Reshaping a minibinder against a Brassica FBD protein

The target is an FBD domain-containing protein from Brassica, and the sequence used here may be just one domain of it.

Target sequence: MPIFGDVTKLVVGITNITTLHLSADSLETFHFCCESMPVFNNLLNLSIESDKEKGWQVMPILLKSCPSLHTFEIKGLVHRETNKCGDACACIPGKHKEGVEEVCCLLTCQVKVLEISDYIGSSQELKQMRHFLGKLKCLESLEVSVDADNNDNSELLRDNLMTIPRISLKCNIQFI

The site lies near the target's N-terminus. It includes a loop bearing I3 and F4, a helical stretch with K9, L10, G13 and I14, a loop through I17 and T18, a strand from T19 to L22, and then S23 and a helix holding D25, S26, T29 and F30.

The starting binder, 65 residues long: MTLEEVVKLLEEFVKENGSEAYHPSPDDVLTVYLYKPGVDGVLEFRLSGENVNEITIILRRRRRR

Backbone model:
């Protein structure tokens, strides 16, 4: 059930902006309330917030709709895992539970900078990070920040992250 | 986006989604609050000169605990 009515006119009306920030509820609203995603030809910076009770179902179509996207910021990798998460999410790839492979949306994504905040190094987050680093072939920079207030194991987090293979050989990983 | 385009967008969005309250913000940000039963919404339009190039959309359910 959509929280708002049809938000298509709002989404179409903002397609020429360069920076867009979406809360976790807004991300879900775009998925449920906007069936026909327009193309954001000028969008360079996309920022989303995640919530463990909100899904990433919109991510494949949203990323495909941002052909010029340069910087992708994710405030928290933990999201609600569903059997409809789509192939931007590592938890359940697409529709191929029966072994049929499809081209992942991340393989066509031209993002050069990935910024991840609120990273705690959980197995879900590492699995998602492996998915990103294994598919984003244009990536030049991965910037990770941890919640320093509640976490003093940052060296372990860095070591685990640095072991992940990167399809983009030029990708630099920084903890910030 | 020009400010005129923002005004037209807001008029259409309010027509479709219910009441709004506009609050001028300090420094180059136009903030629009949306109120309807069970939902709160905030749209922030960051002005750069005479244009808006950055938008923040925050929607959330009200009365959830």
């Amino acid at each position: 059930m959509p929280i708002f009515g049809d938000v298509t006119k709002l989404v179409v009306g903002i397609t020429n902006i360069t920076t867009l920030h979406l809360s976790a509820d807004s991300l879900e609203t775009f998925h449920f309330c906007c069936e026909s995603m327009p193309v954001f030809n000028n969008l360079l910076n996309l920022s989303i917030e995640s919530d463990k009770e909100k899904g990433w179902q919109v991510m494949p179509i949203l990323l495909k709709s941002c052909p010029s996207l340069h910087t992708f910021e994710i405030k928290g990798l933990v999201h609600r895992e569903t059997n409809k998460c789509g192939d931007a999410c590592a938890c359940i790839p697409g529709k191929h539970k029966e072994g049929v492979e499809e081209v992942c949306c991340l393989l066509t994504c031209q993002v050069k900078v990935l910024e991840i905040s609120d990273y705690i190094g959980s197995s879900q987050e590492l699995k998602q990070m492996r998915h990103f680093l294994g598919k984003l072939k244009c990536l030049e920079s991965l910037e990770v920040s941890v919640d320093a207030d509640n976490n003093d194991n940052s060296e372990l987090l860095r070591d685990n992250l640095m072991t992940i293979p990167r399809i983009s050989l030029k990708c630099n990983i920084q903890f910030i | 986006m020009t400010l005129e385009e923002v005004v037209k967008l807001l008029e259409e969005f309010v027509k479709e989604n219910g009441s709004e309250a506009y609050h001028p913000s300090p420094d180059d940000v136009l903030t629009v609050y949306l109120y309807k039963p069970g939902v709160d919404g905030v749209l922030e339009f960051r002005l750069s000169g005479e244009n808006v190039n950055e938008i923040t959309i925050i929607l959330r359910r009200r009365r959830r605990r």

The binder's fourth strand pairs with the target's strand through backbone hydrogen bonds, while its first helix lies against the target's F4, K9, L10 and G13. All structures and binding effects here are model predictions, and experiments might show otherwise. Each step mutates the incumbent, the best design so far, and is compared with it.

The first step combines F13→I and V52→A, and the modelled interface deteriorates sharply. The binder's F13, in the first helix, had rested against the target's F4 and L10, while its loop residue V52 only grazed the target's I17. The mutant has no reliable placement on the target. Losing a broad aromatic ring is a plausible cause, though the two mutations cannot be separated.

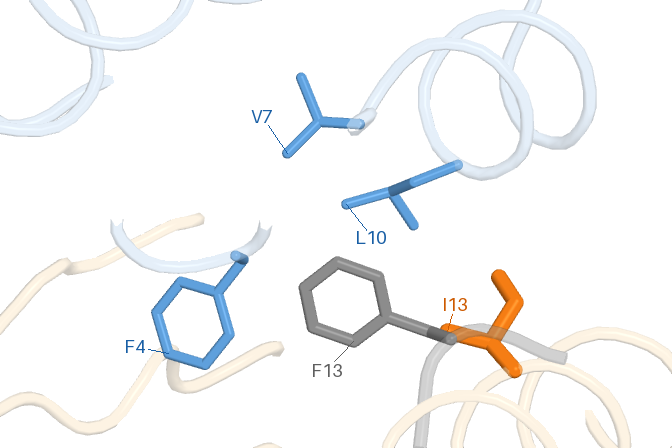
F13→I beside the target's F4, V7 and L10, with the old side chain gray, the new one orange and target residues blue. The close-ups each come from a single predicted structure, whose polar contacts are dashed; the description keeps to bonds found in a majority of the models.

E16→D with G41→R is predicted to strengthen binding. In the binder's first helix, the shorter aspartate gives up the salt bridge that E16 made with the target's K9. On the third strand, arginine reaches the target's I3, where glycine had only brushed F4. The binder's F13, L43 and F45 also gain contact with the target's V7, F4 and L10 respectively, while its L59 leaves T29 and its R61 leaves I3. The added nonpolar packing may outweigh an exposed salt bridge. Both mutations enter the incumbent.

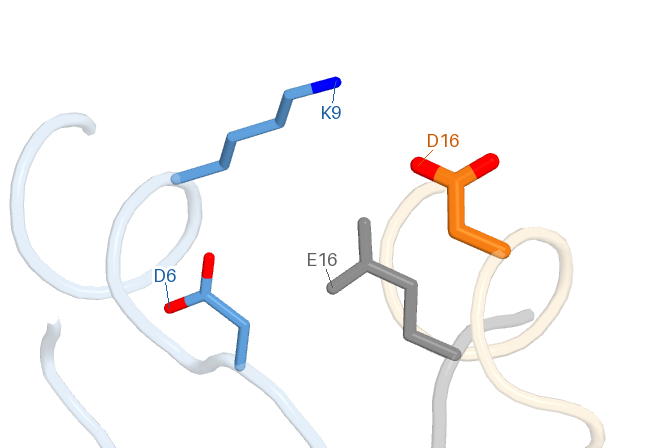
E16→D with the target's D6 and K9.

Next comes S19→L, and predicted affinity is higher. Serine in this binder loop hardly reached the target's F4, but leucine settles against the ring, and the binder's N17 picks up contact with it too. A larger hydrophobic side chain probably helps shield the phenylalanine from water. This mutation is kept.

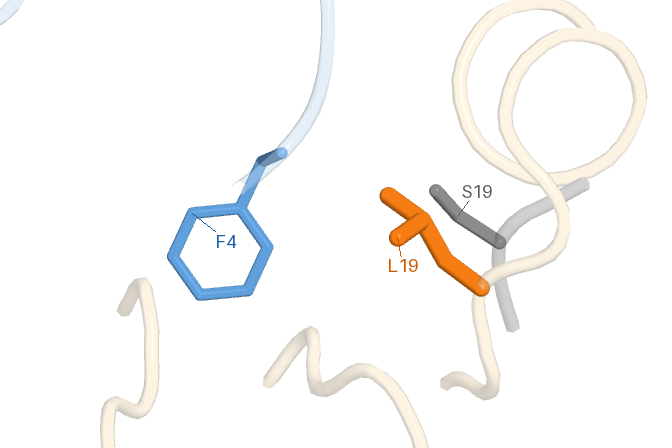
S19→L next to the target's F4.

L9→M and I55→L together are predicted to weaken binding greatly. In the binder's first helix, methionine meets the target's L10 and G13 just as leucine did. On the fourth strand, L55 keeps the backbone bonds and the contacts with the target's I14 and I17, and adds L20. The losses lie elsewhere: the binder's F13 slides from the target's F4 toward G5 and D6, its I57 loses F30, and its L59 loses S26. Even conservative swaps, it seems, can shift neighboring side chains out of place.

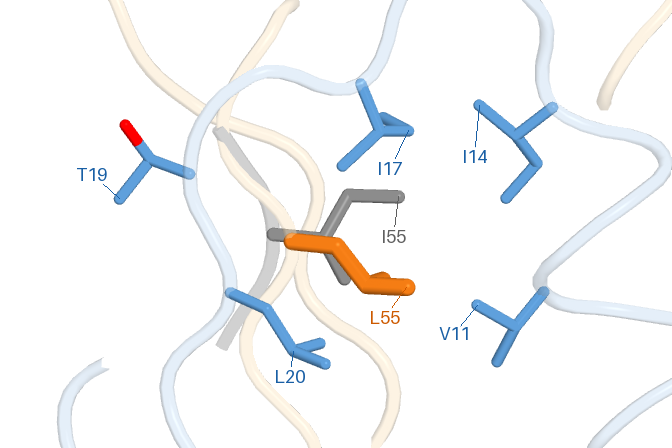
I55→L among the target's V11, I14, I17, T19 and L20.

With Y35→I and L43→R, predicted affinity is far lower. The binder's Y35, on the second strand, was at the fringe of the target's F4, while L43 on the third lay directly against it. The model now finds no convincing way to dock the binder. A charge in this oily patch could be costly, although removing the tyrosine may also matter.

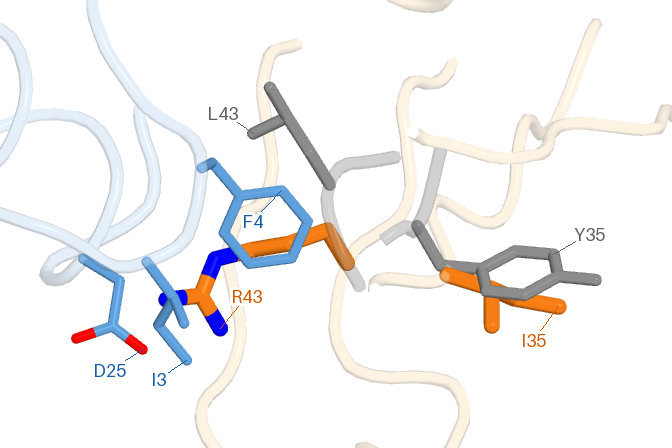
L43→R and Y35→I near the target's I3, F4 and D25.

I55→A on its own is predicted to impair binding. Alanine preserves the backbone hydrogen bonds to the target's T19 and H21 but cannot reach I14 or I17. The binder's L9 also loses the target's L10, and its I57 loses L20, against a new hydrogen bond from its N53 to T18. Strand pairing appears to need hydrophobic bulk alongside it.

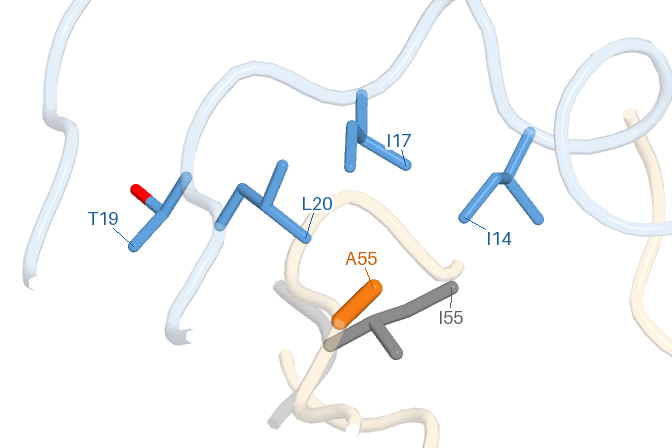
I55→A with the target's I14, I17, T19 and L20.

The next step pairs L43→F with L59→F, and the modelled interface deteriorates. The binder's F43 keeps the target's F4 and adds T29. On the fourth strand, F59 still touches F4 and D25, but trades packing against S26 for a backbone hydrogen bond to it. These contacts do not clearly explain the result, though two new rings may crowd the space around F4.

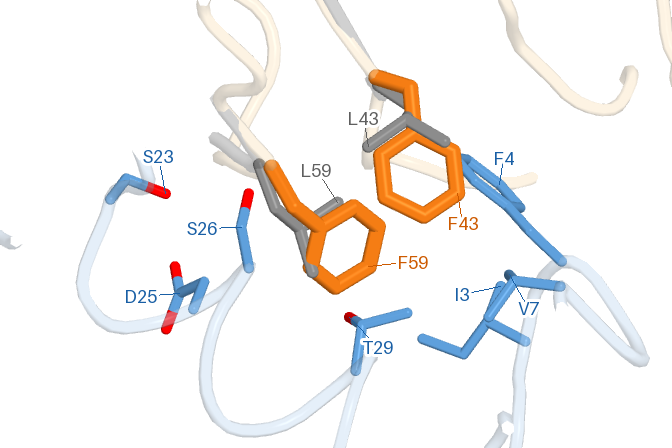
L59→F and L43→F with the target's I3, F4, V7, S23, D25, S26 and T29.

F13→Q plus E54→D is predicted to impair binding severely. The binder's F13 had covered the target's F4, V7 and L10, and its E54, on the fourth strand, lay over T19 and H21 and hydrogen-bonded to the histidine. No dependable binding arrangement remains. Polar glutamine is an unlikely match for that hydrophobic surface, and aspartate may be too short for H21, so either could contribute.

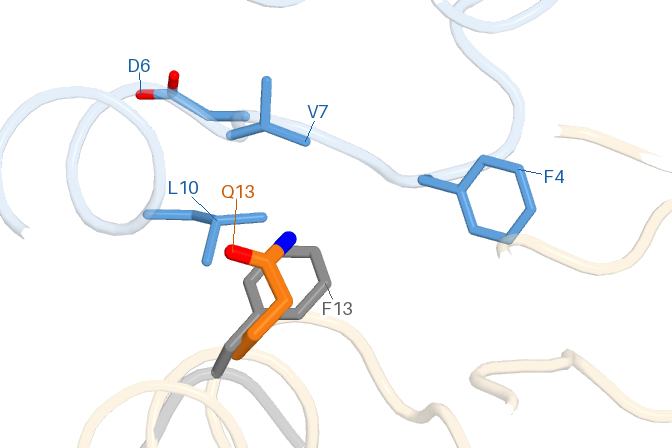
F13→Q near the target's F4, D6, V7 and L10.

After R41→S and F45→T, both on the binder's third strand, predicted affinity is much lower. In the incumbent, R41 leans on the target's F4 and F45 on its L10. With small polar residues at both positions, the model cannot place the binder with confidence, perhaps because too much nonpolar surface is gone.

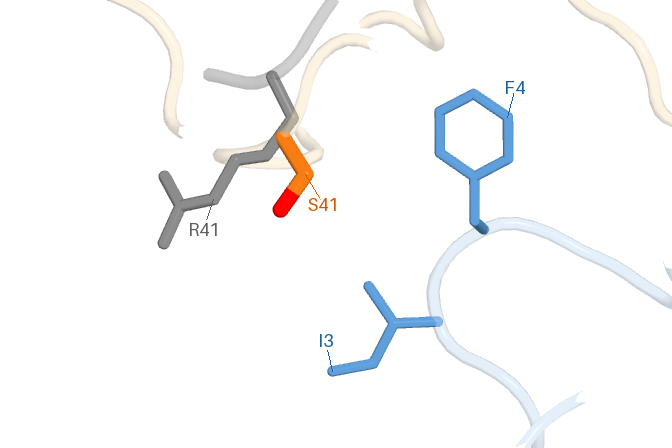
R41→S beside the target's I3 and F4.

D16→S with I58→S is predicted to weaken binding. The binder's D16 was only skimming the target's K9, and serine there holds no lasting contact. On the fourth strand, I58 had rested on the target's S23, whereas S58 just grazes S23 and S26, and the neighboring L59 loses its packing on S26. Serine favors strands less than isoleucine does, which might loosen this stretch.

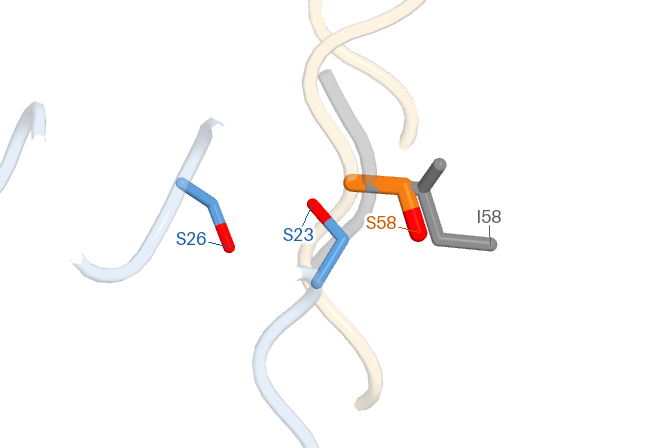
I58→S near the target's S23 and S26.

Then comes L34→Y, and the modelled interface deteriorates markedly. Old and new side chains on the binder's second strand both make only glancing contact with the target's F4. The binder's N17 loses F4, and its D16 gains a salt bridge with the target's K9. These small changes do not account for so large a drop; the bulkier, more polar tyrosine may disturb the binder's own packing.

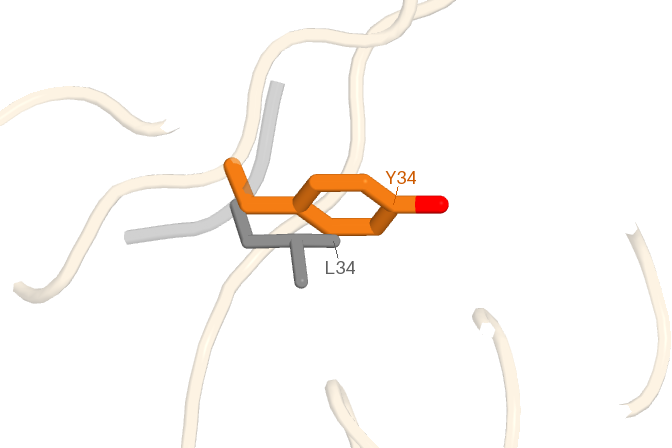
L34→Y, with no target residue close enough to be drawn.

For E54→R and I57→L, both on the binder's fourth strand, predicted affinity is lower. Arginine retains the target's T19 but loses both the packing and the hydrogen bond with H21. Leucine keeps its backbone bonds and the target's L22 and F30, yet no longer packs against L20 or S26. The binder's I55 takes up L20, and its L59 swaps packing on S26 for a backbone bond. Losing the histidine's partner or isoleucine's shape could each explain the decline.

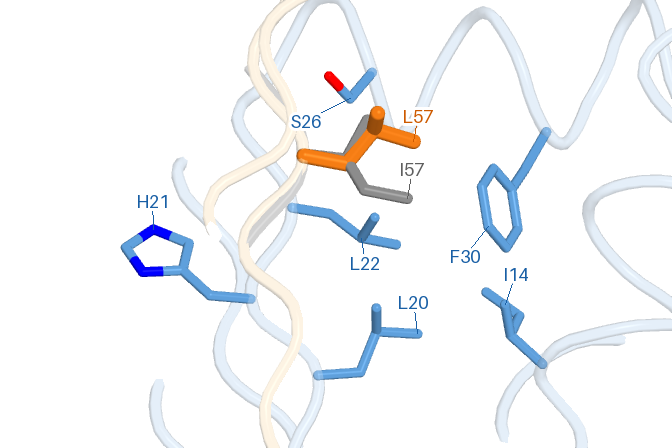
I57→L among the target's I14, L20, H21, L22, S26 and F30.

N53→T together with L59→V is predicted to improve binding. The binder's T53, in the loop before the fourth strand, makes the same backbone bonds to the target's T18 and T19. V59 likewise keeps F4, D25, S26 and the bond to S23. The only addition is between the binder's N17 and the target's G5, so contacts explain little. Threonine and valine are both beta-branched and may steady the extended backbone. The pair is carried forward.

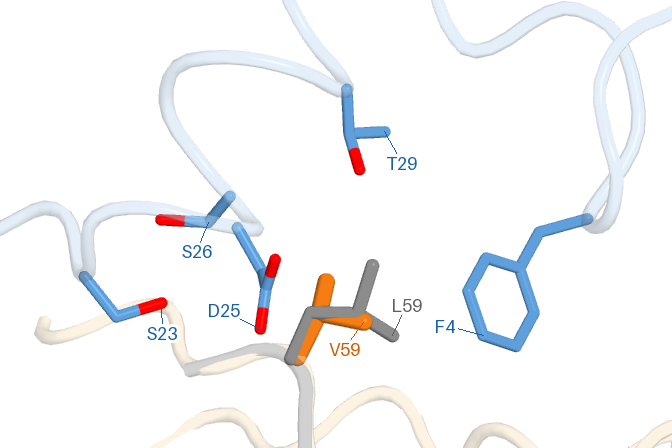
L59→V with the target's F4, S23, D25, S26 and T29.

V52→A and I57→M follow, and predicted affinity is far lower. Binder position 52 stays at the edge of the target's I17. Methionine holds L22, F30 and the backbone bonds but gives up packing on L20 and S26, as leucine did. The binder's E54 also lets go of H21, and its V59 of S26. New contacts from the binder's M1, D16 and I55 to the target's I14, K9 and L20 do not compensate. A flexible side chain may brace the paired strands less well, though V52→A could share responsibility.

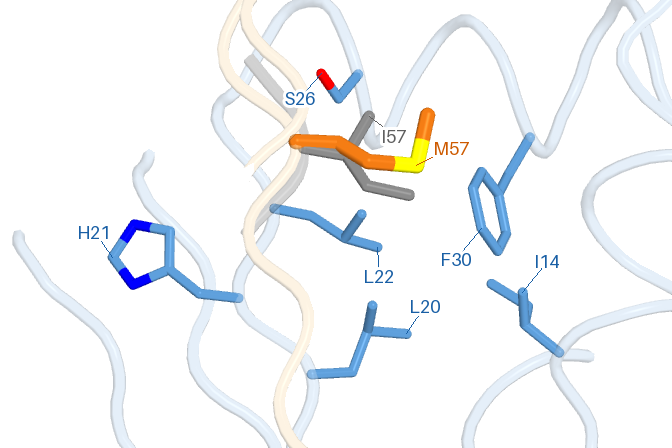
I57→M among the target's I14, L20, H21, L22, S26 and F30.

With R41→S and V52→I, the modelled interface deteriorates. The binder's S41 still contacts the target's F4, I52 remains marginal to I17, and the binder's M1 gains I14. The contacts offer no clear reason. The binder does stay docked, which hints that R41→S alone was not what undid the earlier pairing with F45→T.

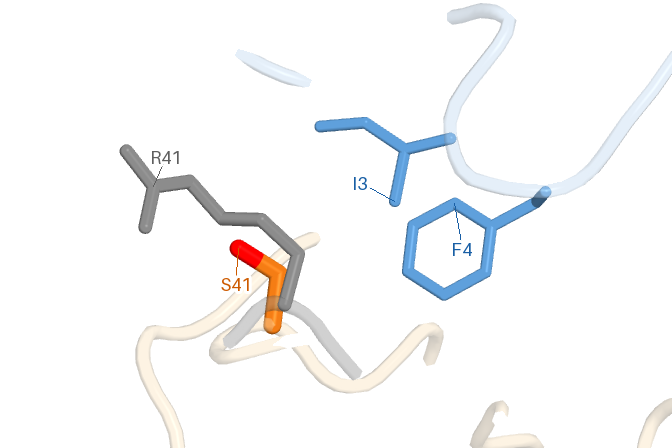
R41→S with the target's I3 and F4.

V42→E and L43→M, neighbors on the binder's third strand, are predicted to strengthen binding. Glutamate, like valine, is peripheral to the target's F4, and methionine packs on the ring as leucine did. The binder's V59 gains a backbone hydrogen bond to the target's S26, while its I57 stops packing there. Methionine may mold itself to F4 while glutamate faces water, but neither is tested alone. Both are kept.

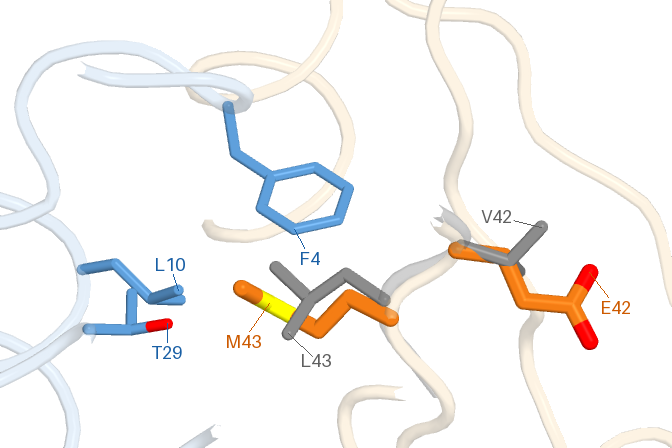
L43→M and V42→E near the target's F4, L10 and T29.

That design is the best overall, carrying E16→D, S19→L, G41→R, V42→E, L43→M, N53→T and L59→V. Its modelled interface is confident and greatly improved over the start.

Final sequence: MTLEEVVKLLEEFVKDNGLEAYHPSPDDVLTVYLYKPGVDREMEFRLSGENVTEITIIVRRRRRR

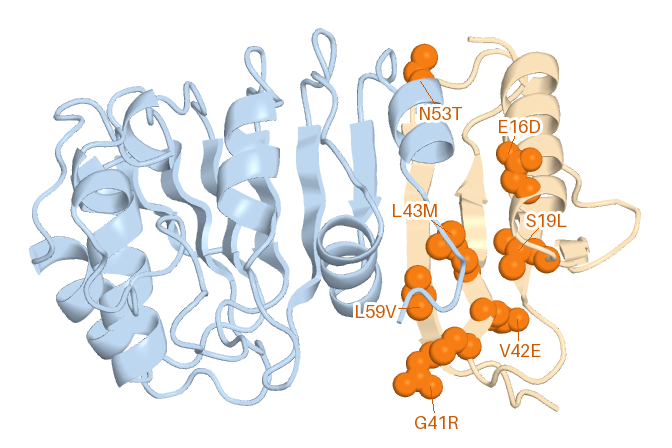
The whole final complex, with the target pale blue, the binder pale orange and side chains that differ from the start as orange spheres.

The predictions favor a binder that pairs a strand with the target's T18 to S23 and backs it with hydrophobic side chains. Isoleucine is preferred at binder position 55, against the target's I14 and I17, and at 57, against L20, L22 and F30. Glutamate at 54 supplies a hydrogen bond to H21, and beta-branched residues suit 53, 58 and 59.

They also favor enclosing the target's F4 and L10, with phenylalanines at binder positions 13 and 45, leucines at 9 and 19, methionine at 43 and a long arginine at 41. A salt bridge to the target's K9 appears dispensable. The changes to avoid are alanine at 55, tyrosine at 34 and, on the weaker evidence of paired mutations, polar replacements at 13, 43 or 45, phenylalanines at both 43 and 59, and leucine or methionine in place of the strand's isoleucines.